# Fitting a helical minibinder to FliJ

The binding site on the flagellar protein FliJ poses a problem of mixed chemistry. Its helices display aromatic and aliphatic side chains among charged and polar ones, so a binder must cover greasy surface without stranding groups that need water or a partner.

Target sequence: MASRSQLETLIDLAQRETDDAAKRLGAALKAVDDSQQKLDMLANYREDYAQRFQATMADGMTPMAYRNFQAFMGKLDSAILGQQEVVNFARVRSDQEKTAWQAAERKRMSYTTLDTRAQEHALKLENKRDQKAMDEHAARQAYYKR

Starting binder, 78 residues long: SSEDEELLEILEAELEELRIQAEDALFDLTAASAGLAANLGDGKGLPEAEAVFVEAADVFKRIFGELFTTWDKIEALK

Every structure and binding outcome here comes from prediction rather than measurement. Each design mutates the running best, initially the starting binder, and its mutations carry forward only where stated.

## Serine in place of Glu16, tryptophan in place of Phe60

Binder Glu16 grazes target Asn68, while Phe60 rests against target Leu42 and Tyr45. Compared with the running best, these mutations produce much looser predicted binding. No reliable pose emerges. Tryptophan may be too bulky, but its effect is not isolated.

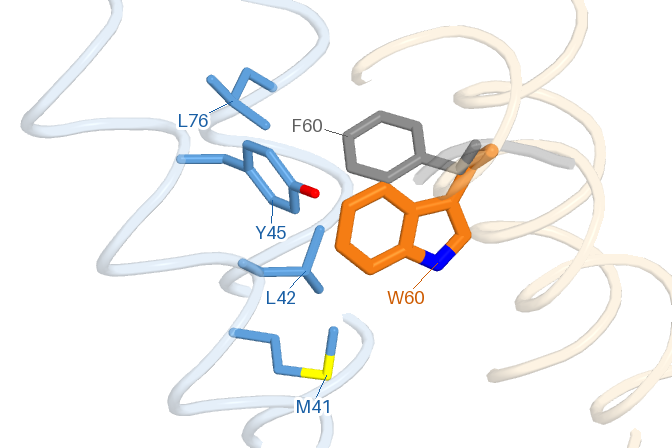
Tryptophan in place of Phe60 near target Met41, Leu42, Tyr45 and Leu76, with the old side chain gray, the new orange and the target's residues blue. The close-ups each come from a single predicted structure, whose polar contacts are dashed; only those that persist from model to model count as bonds in the text.

## Tryptophan in place of Gly43, lysine in place of Asp72

Binder Gly43, in the loop, has no steady target partner; Asp72 forms a salt bridge with target Arg52. Versus the running best, this variant is probably a far weaker binder. Its placement is uncertain. Charge repulsion or a strained loop could be responsible.

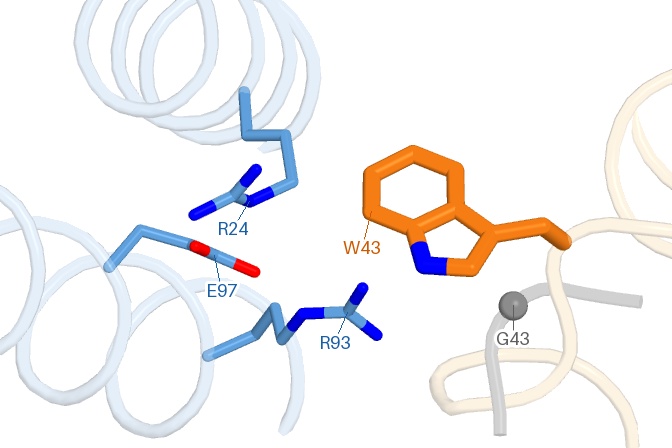
Tryptophan in place of Gly43, overlaid on the earlier pose, with target Arg24, Arg93 and Glu97.

## Aspartate in place of Phe27

Phe27, on the binder's first helix, makes no lasting target contact. With aspartate, the binder is predicted to hold the target much more firmly. Asp27 forms a salt bridge with target Lys75, which binder Glu23 gives up, and binder Thr30 gains a hydrogen bond to the target's Ala79 backbone. Exchanging an idle hydrophobic ring for a complementary charge probably explains the gain. Asp27 carries forward.

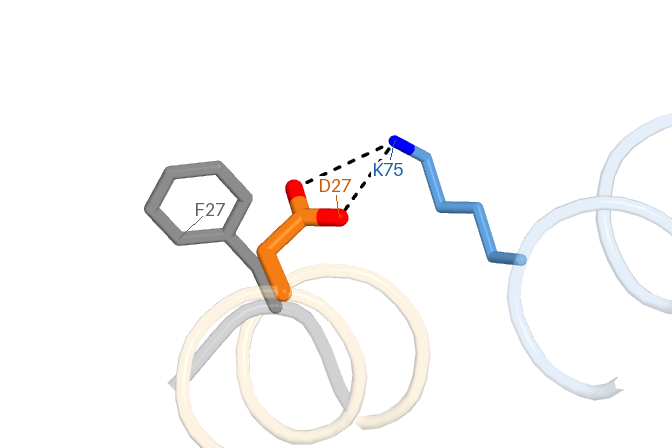
Aspartate in place of Phe27, with target Lys75.

## Lysine in place of Arg19, proline in place of Phe68

Binder Arg19 touches target Asn68 and Phe72; Phe68 nestles among target Tyr45, Asp48, Tyr49 and Arg52. The pair produces much looser predicted binding than the running best, with no dependable pose. Proline removes the aromatic ring and likely disrupts the binder's second helix.

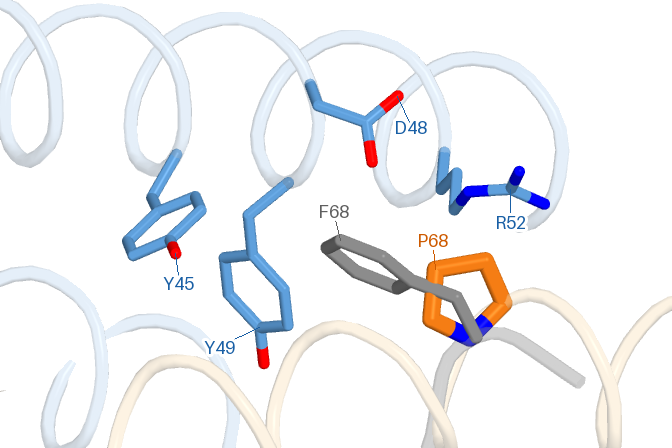
Proline in place of Phe68, with target Tyr45, Asp48, Tyr49 and Arg52.

## Tyrosine in place of Leu40

Leu40, late in the binder's first helix, meets target Phe89. Versus the running best, the tyrosine variant is probably an equally good binder. Tyr40 keeps the same partner, suggesting that either side chain supplies enough hydrophobic surface.

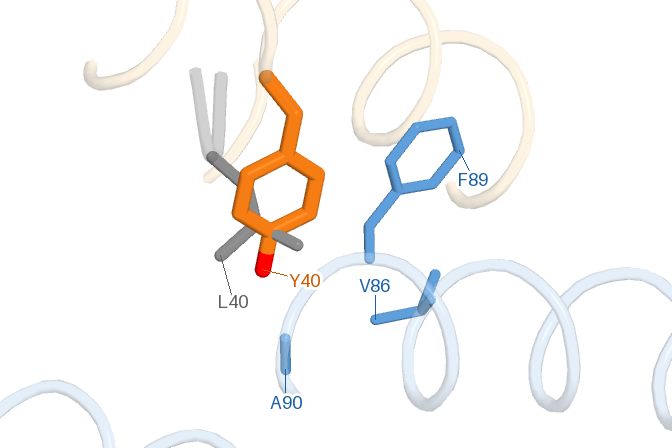
Tyrosine in place of Leu40, with target Val86, Phe89 and Ala90.

## Tyrosine in place of Leu36, arginine in place of Phe60

Binder Leu36 contacts target Val86, and Phe60 covers target Met41, Leu42 and Tyr45. With both mutations, the binder is expected to hold the target more firmly. Tyr36 retains Val86 and Arg60 only Leu42, while binder Thr30, Ala37 and Phe64 gain target Ser78, Val86 and Leu76, respectively. The helices may seat better, though neither mutation can be credited alone. Both carry forward.

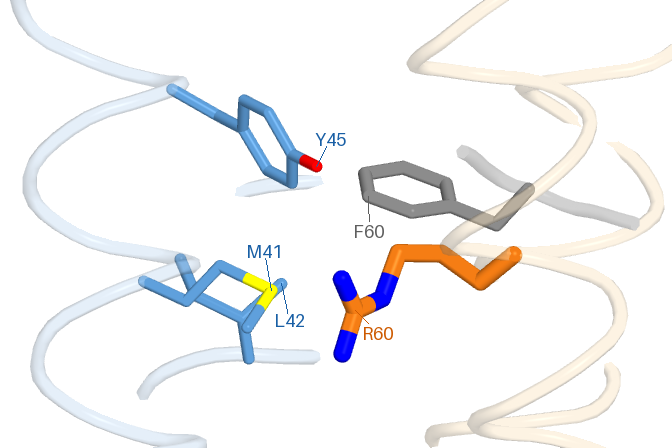
Arginine in place of Phe60, with target Met41, Leu42 and Tyr45.

## Asparagine in place of Arg19, threonine in place of Phe68

Binder Arg19 still meets target Asn68 and Phe72, and Phe68 the target patch around Tyr49. Against the running best, these mutations produce far looser computed binding. No convincing complex forms, plausibly because threonine is too small to replace the ring.

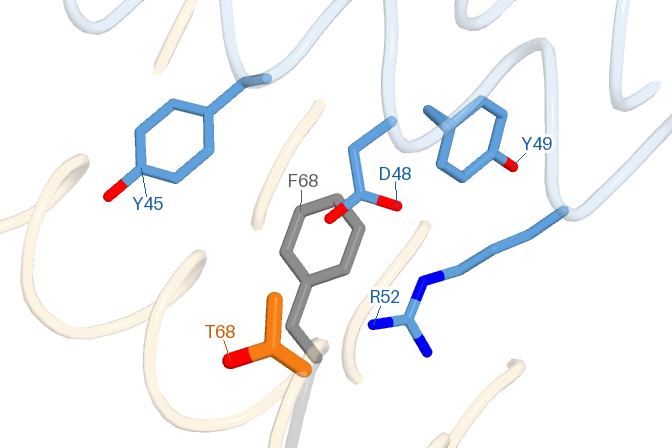
Threonine in place of Phe68, overlaid on the earlier pose, with target Tyr45, Asp48, Tyr49 and Arg52.

## Alanine in place of Thr30, methionine in place of Tyr36

Binder Thr30 touches target Ser78 and hydrogen-bonds to the Ala79 backbone; Tyr36 lies against target Val86. Versus the running best, this variant is probably the weaker binder. Met36 keeps Val86, but Ala30 only skims its partners, and binder Ala37 loses target Glu85 and Val86. The missing threonine hydroxyl may contribute.

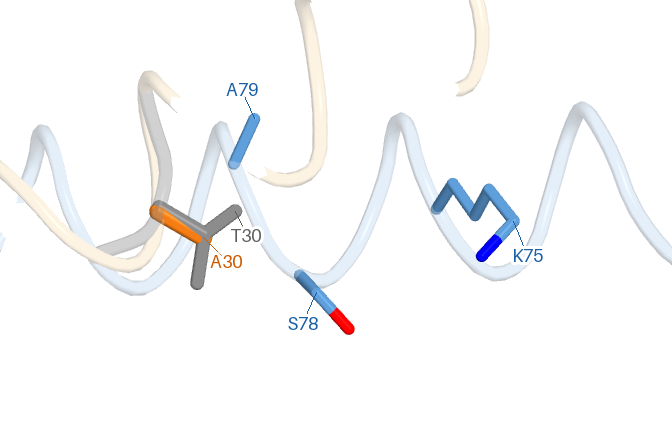
Alanine in place of Thr30, with target Lys75, Ser78 and Ala79.

## Asparagine in place of Phe68, lysine in place of Trp71

Both of these binder rings press against target Tyr49 and Arg52. With the replacements, the binder is predicted to hold the target far less firmly. Its pose is unresolved, probably because polar side chains cannot reproduce that broad aromatic packing.

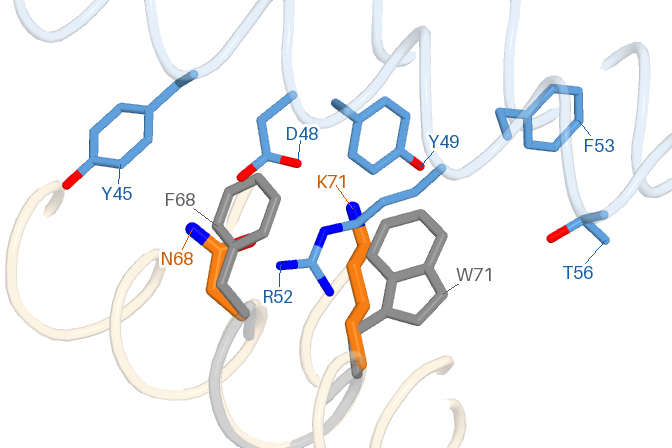
Asparagine and lysine in place of Phe68 and Trp71, overlaid on the earlier pose, with target Tyr45, Tyr49 and Arg52.

## Asparagine in place of Phe64, lysine in place of Glu75

Binder Phe64 spans target Tyr45, Phe72 and Leu76, while Glu75 pairs with target Arg52. Compared with the running best, the mutations produce much looser modelled binding. The binder shifts, leaving Asn64 faintly touching target Gly82 and Val86, and its Lys75 brushing target Gln96. Lost packing and reversed charge are both plausible causes.

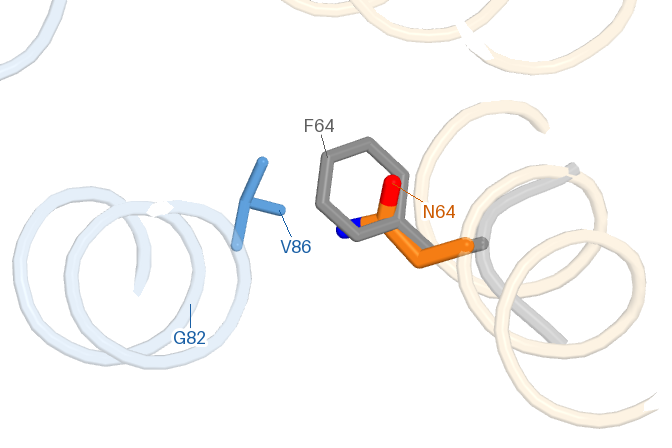
Asparagine in place of Phe64, with the old binder overlaid on the new pose beside target Gly82 and Val86.

## Leucine in place of Arg60, tyrosine in place of Phe64

Binder Arg60 contacts target Leu42, and Phe64 bridges target Tyr45, Phe72 and Leu76. Versus the running best, this variant is probably much weaker. Leu60 scarcely reaches Leu42, and Tyr64 keeps only Tyr45. The added hydroxyl may fit poorly, although leucine could share responsibility.

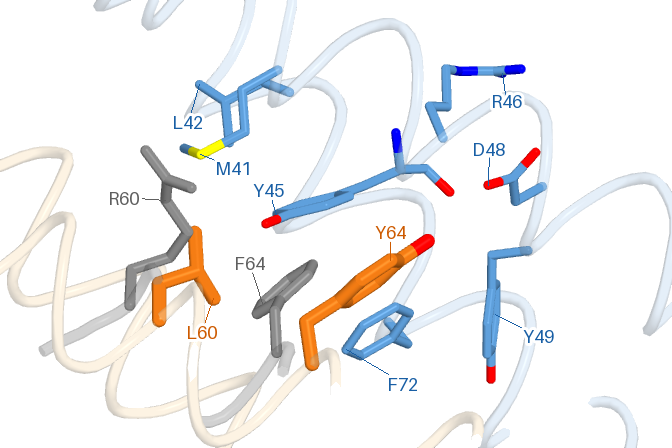
Leucine and tyrosine in place of Arg60 and Phe64, with target Leu42, Tyr45 and Phe72.

## Tryptophan in place of Arg19, isoleucine in place of Phe53

Binder Arg19 lies along target Asn68 and Phe72; binder Phe53 meets target Lys38, Gln83 and Val86. With these mutations, the binder is expected to hold the target less firmly. Trp19 contacts target Tyr49 and Phe72, while Ile53 retains only Val86. Isoleucine's shorter reach may be part of the cost.

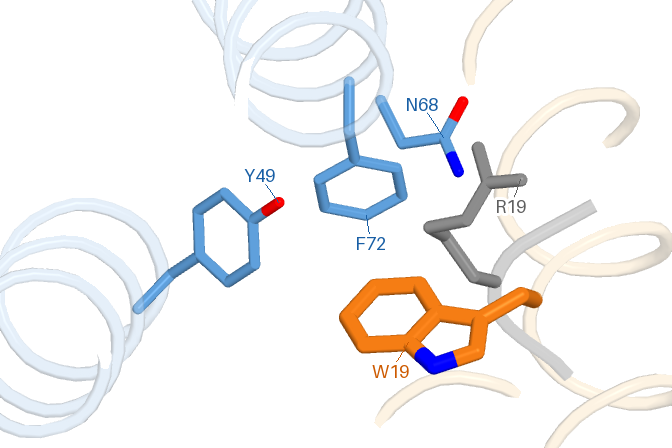
Tryptophan in place of Arg19, with target Tyr49, Asn68 and Phe72.

## Tyrosine in place of Arg19

Binder Arg19, beside target Asn68 and Phe72, now changes alone. Tyrosine produces looser predicted binding than the running best. It keeps both partners and hydrogen-bonds to target Tyr49, which binder Leu67 stops touching. Further contacts appear nearby, so the contacts do not readily explain the decline.

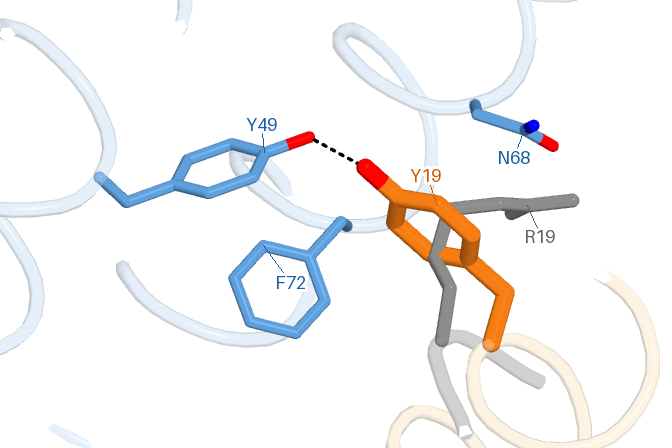
Tyrosine in place of Arg19, with target Tyr49, Asn68 and Phe72.

## Tryptophan in place of Gly43, histidine in place of Trp71

Binder Gly43 grazes target Arg93, and Trp71 leans on target Tyr49 and Arg52. Versus the running best, this variant is probably a far weaker binder. It finds no trustworthy pose, perhaps through the smaller ring at 71 or lost loop flexibility.

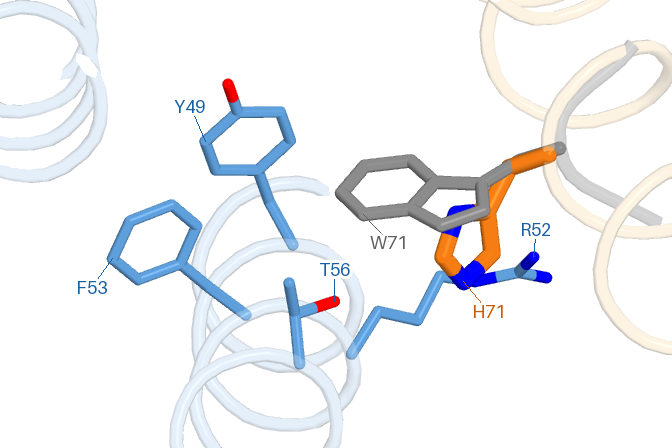
Histidine in place of Trp71, overlaid on the earlier pose, with target Tyr49, Arg52, Phe53 and Thr56.

## Valine in place of Leu26, histidine in place of Thr30

Binder Leu26 contacts target Phe72, Lys75 and Leu76; Thr30 engages target Ser78 and Ala79. With both mutations, the binder is predicted to grip far less firmly. No clear pose results. Valine may be too short, or histidine too large so near the target's backbone.

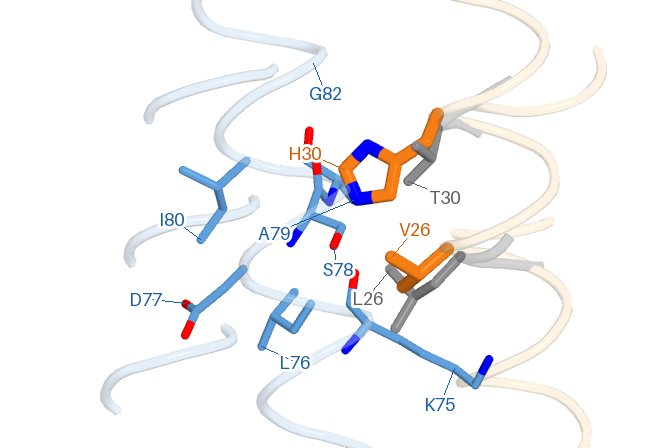
Valine and histidine in place of Leu26 and Thr30, overlaid on the earlier pose, with target Lys75, Leu76, Ser78 and Ala79.

## Tyrosine in place of Phe53, valine in place of Arg60

Binder Phe53 sits against target Lys38, Gln83 and Val86, and Arg60 against target Leu42. Compared with the running best, these mutations produce tighter predicted binding. Tyr53 keeps its partners and adds a hydrogen bond to Gln83, while Val60 only brushes target Leu42 and Tyr45. Binder Arg19 trades its packing for a hydrogen bond to target Tyr49. The new hydroxyl plausibly helps, though its effect is not isolated. Both mutations carry forward.

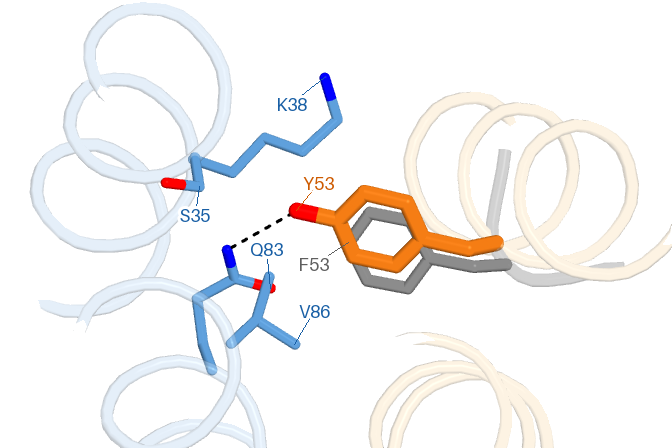
Tyrosine in place of binder Phe53, with target Ser35, Lys38, Gln83 and Val86.

## Glutamate in place of Gln21, arginine in place of Ala37

Binder Gln21 has no regular target contact; Ala37 meets target Val86 and Phe89. Versus the running best, this variant is probably an equally good binder. Glu21 stays unengaged, and Arg37 touches target Glu85 and Phe89, apparently an even trade.

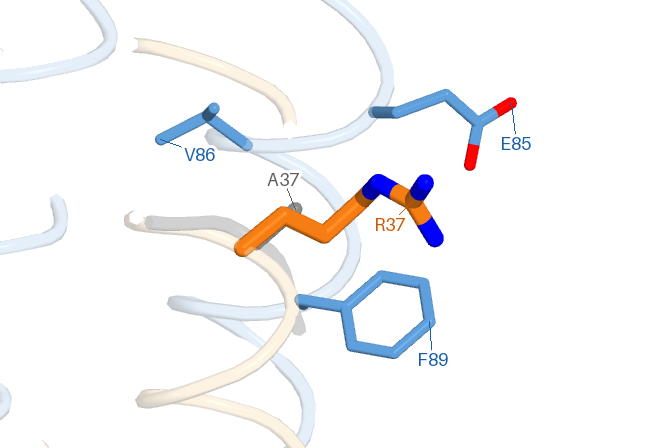
Arginine in place of Ala37, with target Glu85, Val86 and Phe89.

## Methionine in place of Arg19, serine in place of Phe64

Binder Arg19 hydrogen-bonds to target Tyr49, and Phe64 contacts target Tyr45 and Phe72. With these mutations, the binder is expected to hold the target about as firmly. Met19 reaches target Phe53, Phe69 and Phe72, while Ser64 touches Tyr45 and hydrogen-bonds to Tyr49. The two positions may compensate by exchanging polar and hydrophobic roles.

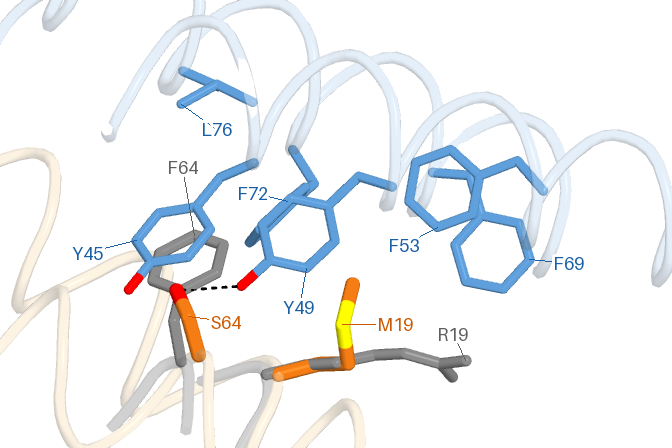
Methionine and serine in place of Arg19 and Phe64, with target Tyr45, Tyr49, Phe53, Phe69 and Phe72.

## What FliJ asks of a binder

The best design overall carries aspartate in place of Phe27, tyrosine in place of both Leu36 and Phe53, and valine in place of Phe60. Its predicted binding is far stronger than the starting binder's.

Its sequence: SSEDEELLEILEAELEELRIQAEDALDDLTAASAGYAANLGDGKGLPEAEAVYVEAADVVKRIFGELFTTWDKIEALK

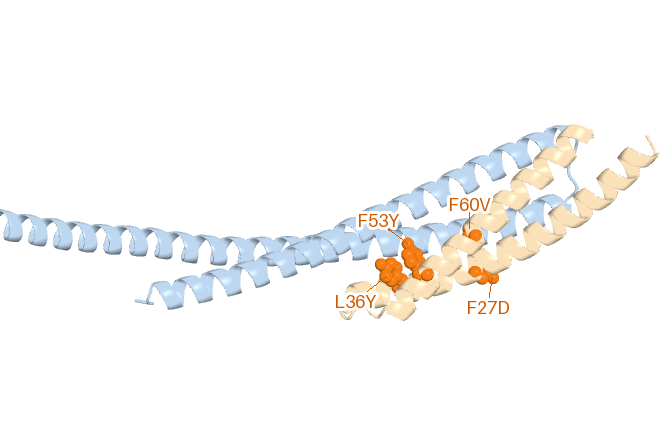
The final complex, with the target pale blue, the binder pale orange and side chains that differ from the start as orange spheres.

On the binder's first helix, the predictions favor leucine at 26, a carboxylate at 27 facing target Lys75, and a small hydrogen-bond donor at 30. Binder Tyr36, Ala37 and Leu40 cover the target surface around Val86 and Phe89, with some latitude at 37 and 40.

On the second helix, they favor tyrosine at 53 beside target Gln83, large aromatics at 68 and 71 against target Tyr49 and Arg52, and an acid at 72 facing that arginine. Position 60 needs no ring. Phenylalanine suits 64, although serine serves when accompanied by methionine at 19.

The predictions disfavor aromatics at binder position 19, lysines near target Arg52, smaller or polar replacements at 68 and 71, and tryptophan at 43 or 60. Most of these cautions rest on paired mutations, so they apply more securely to the combinations than to any single residue.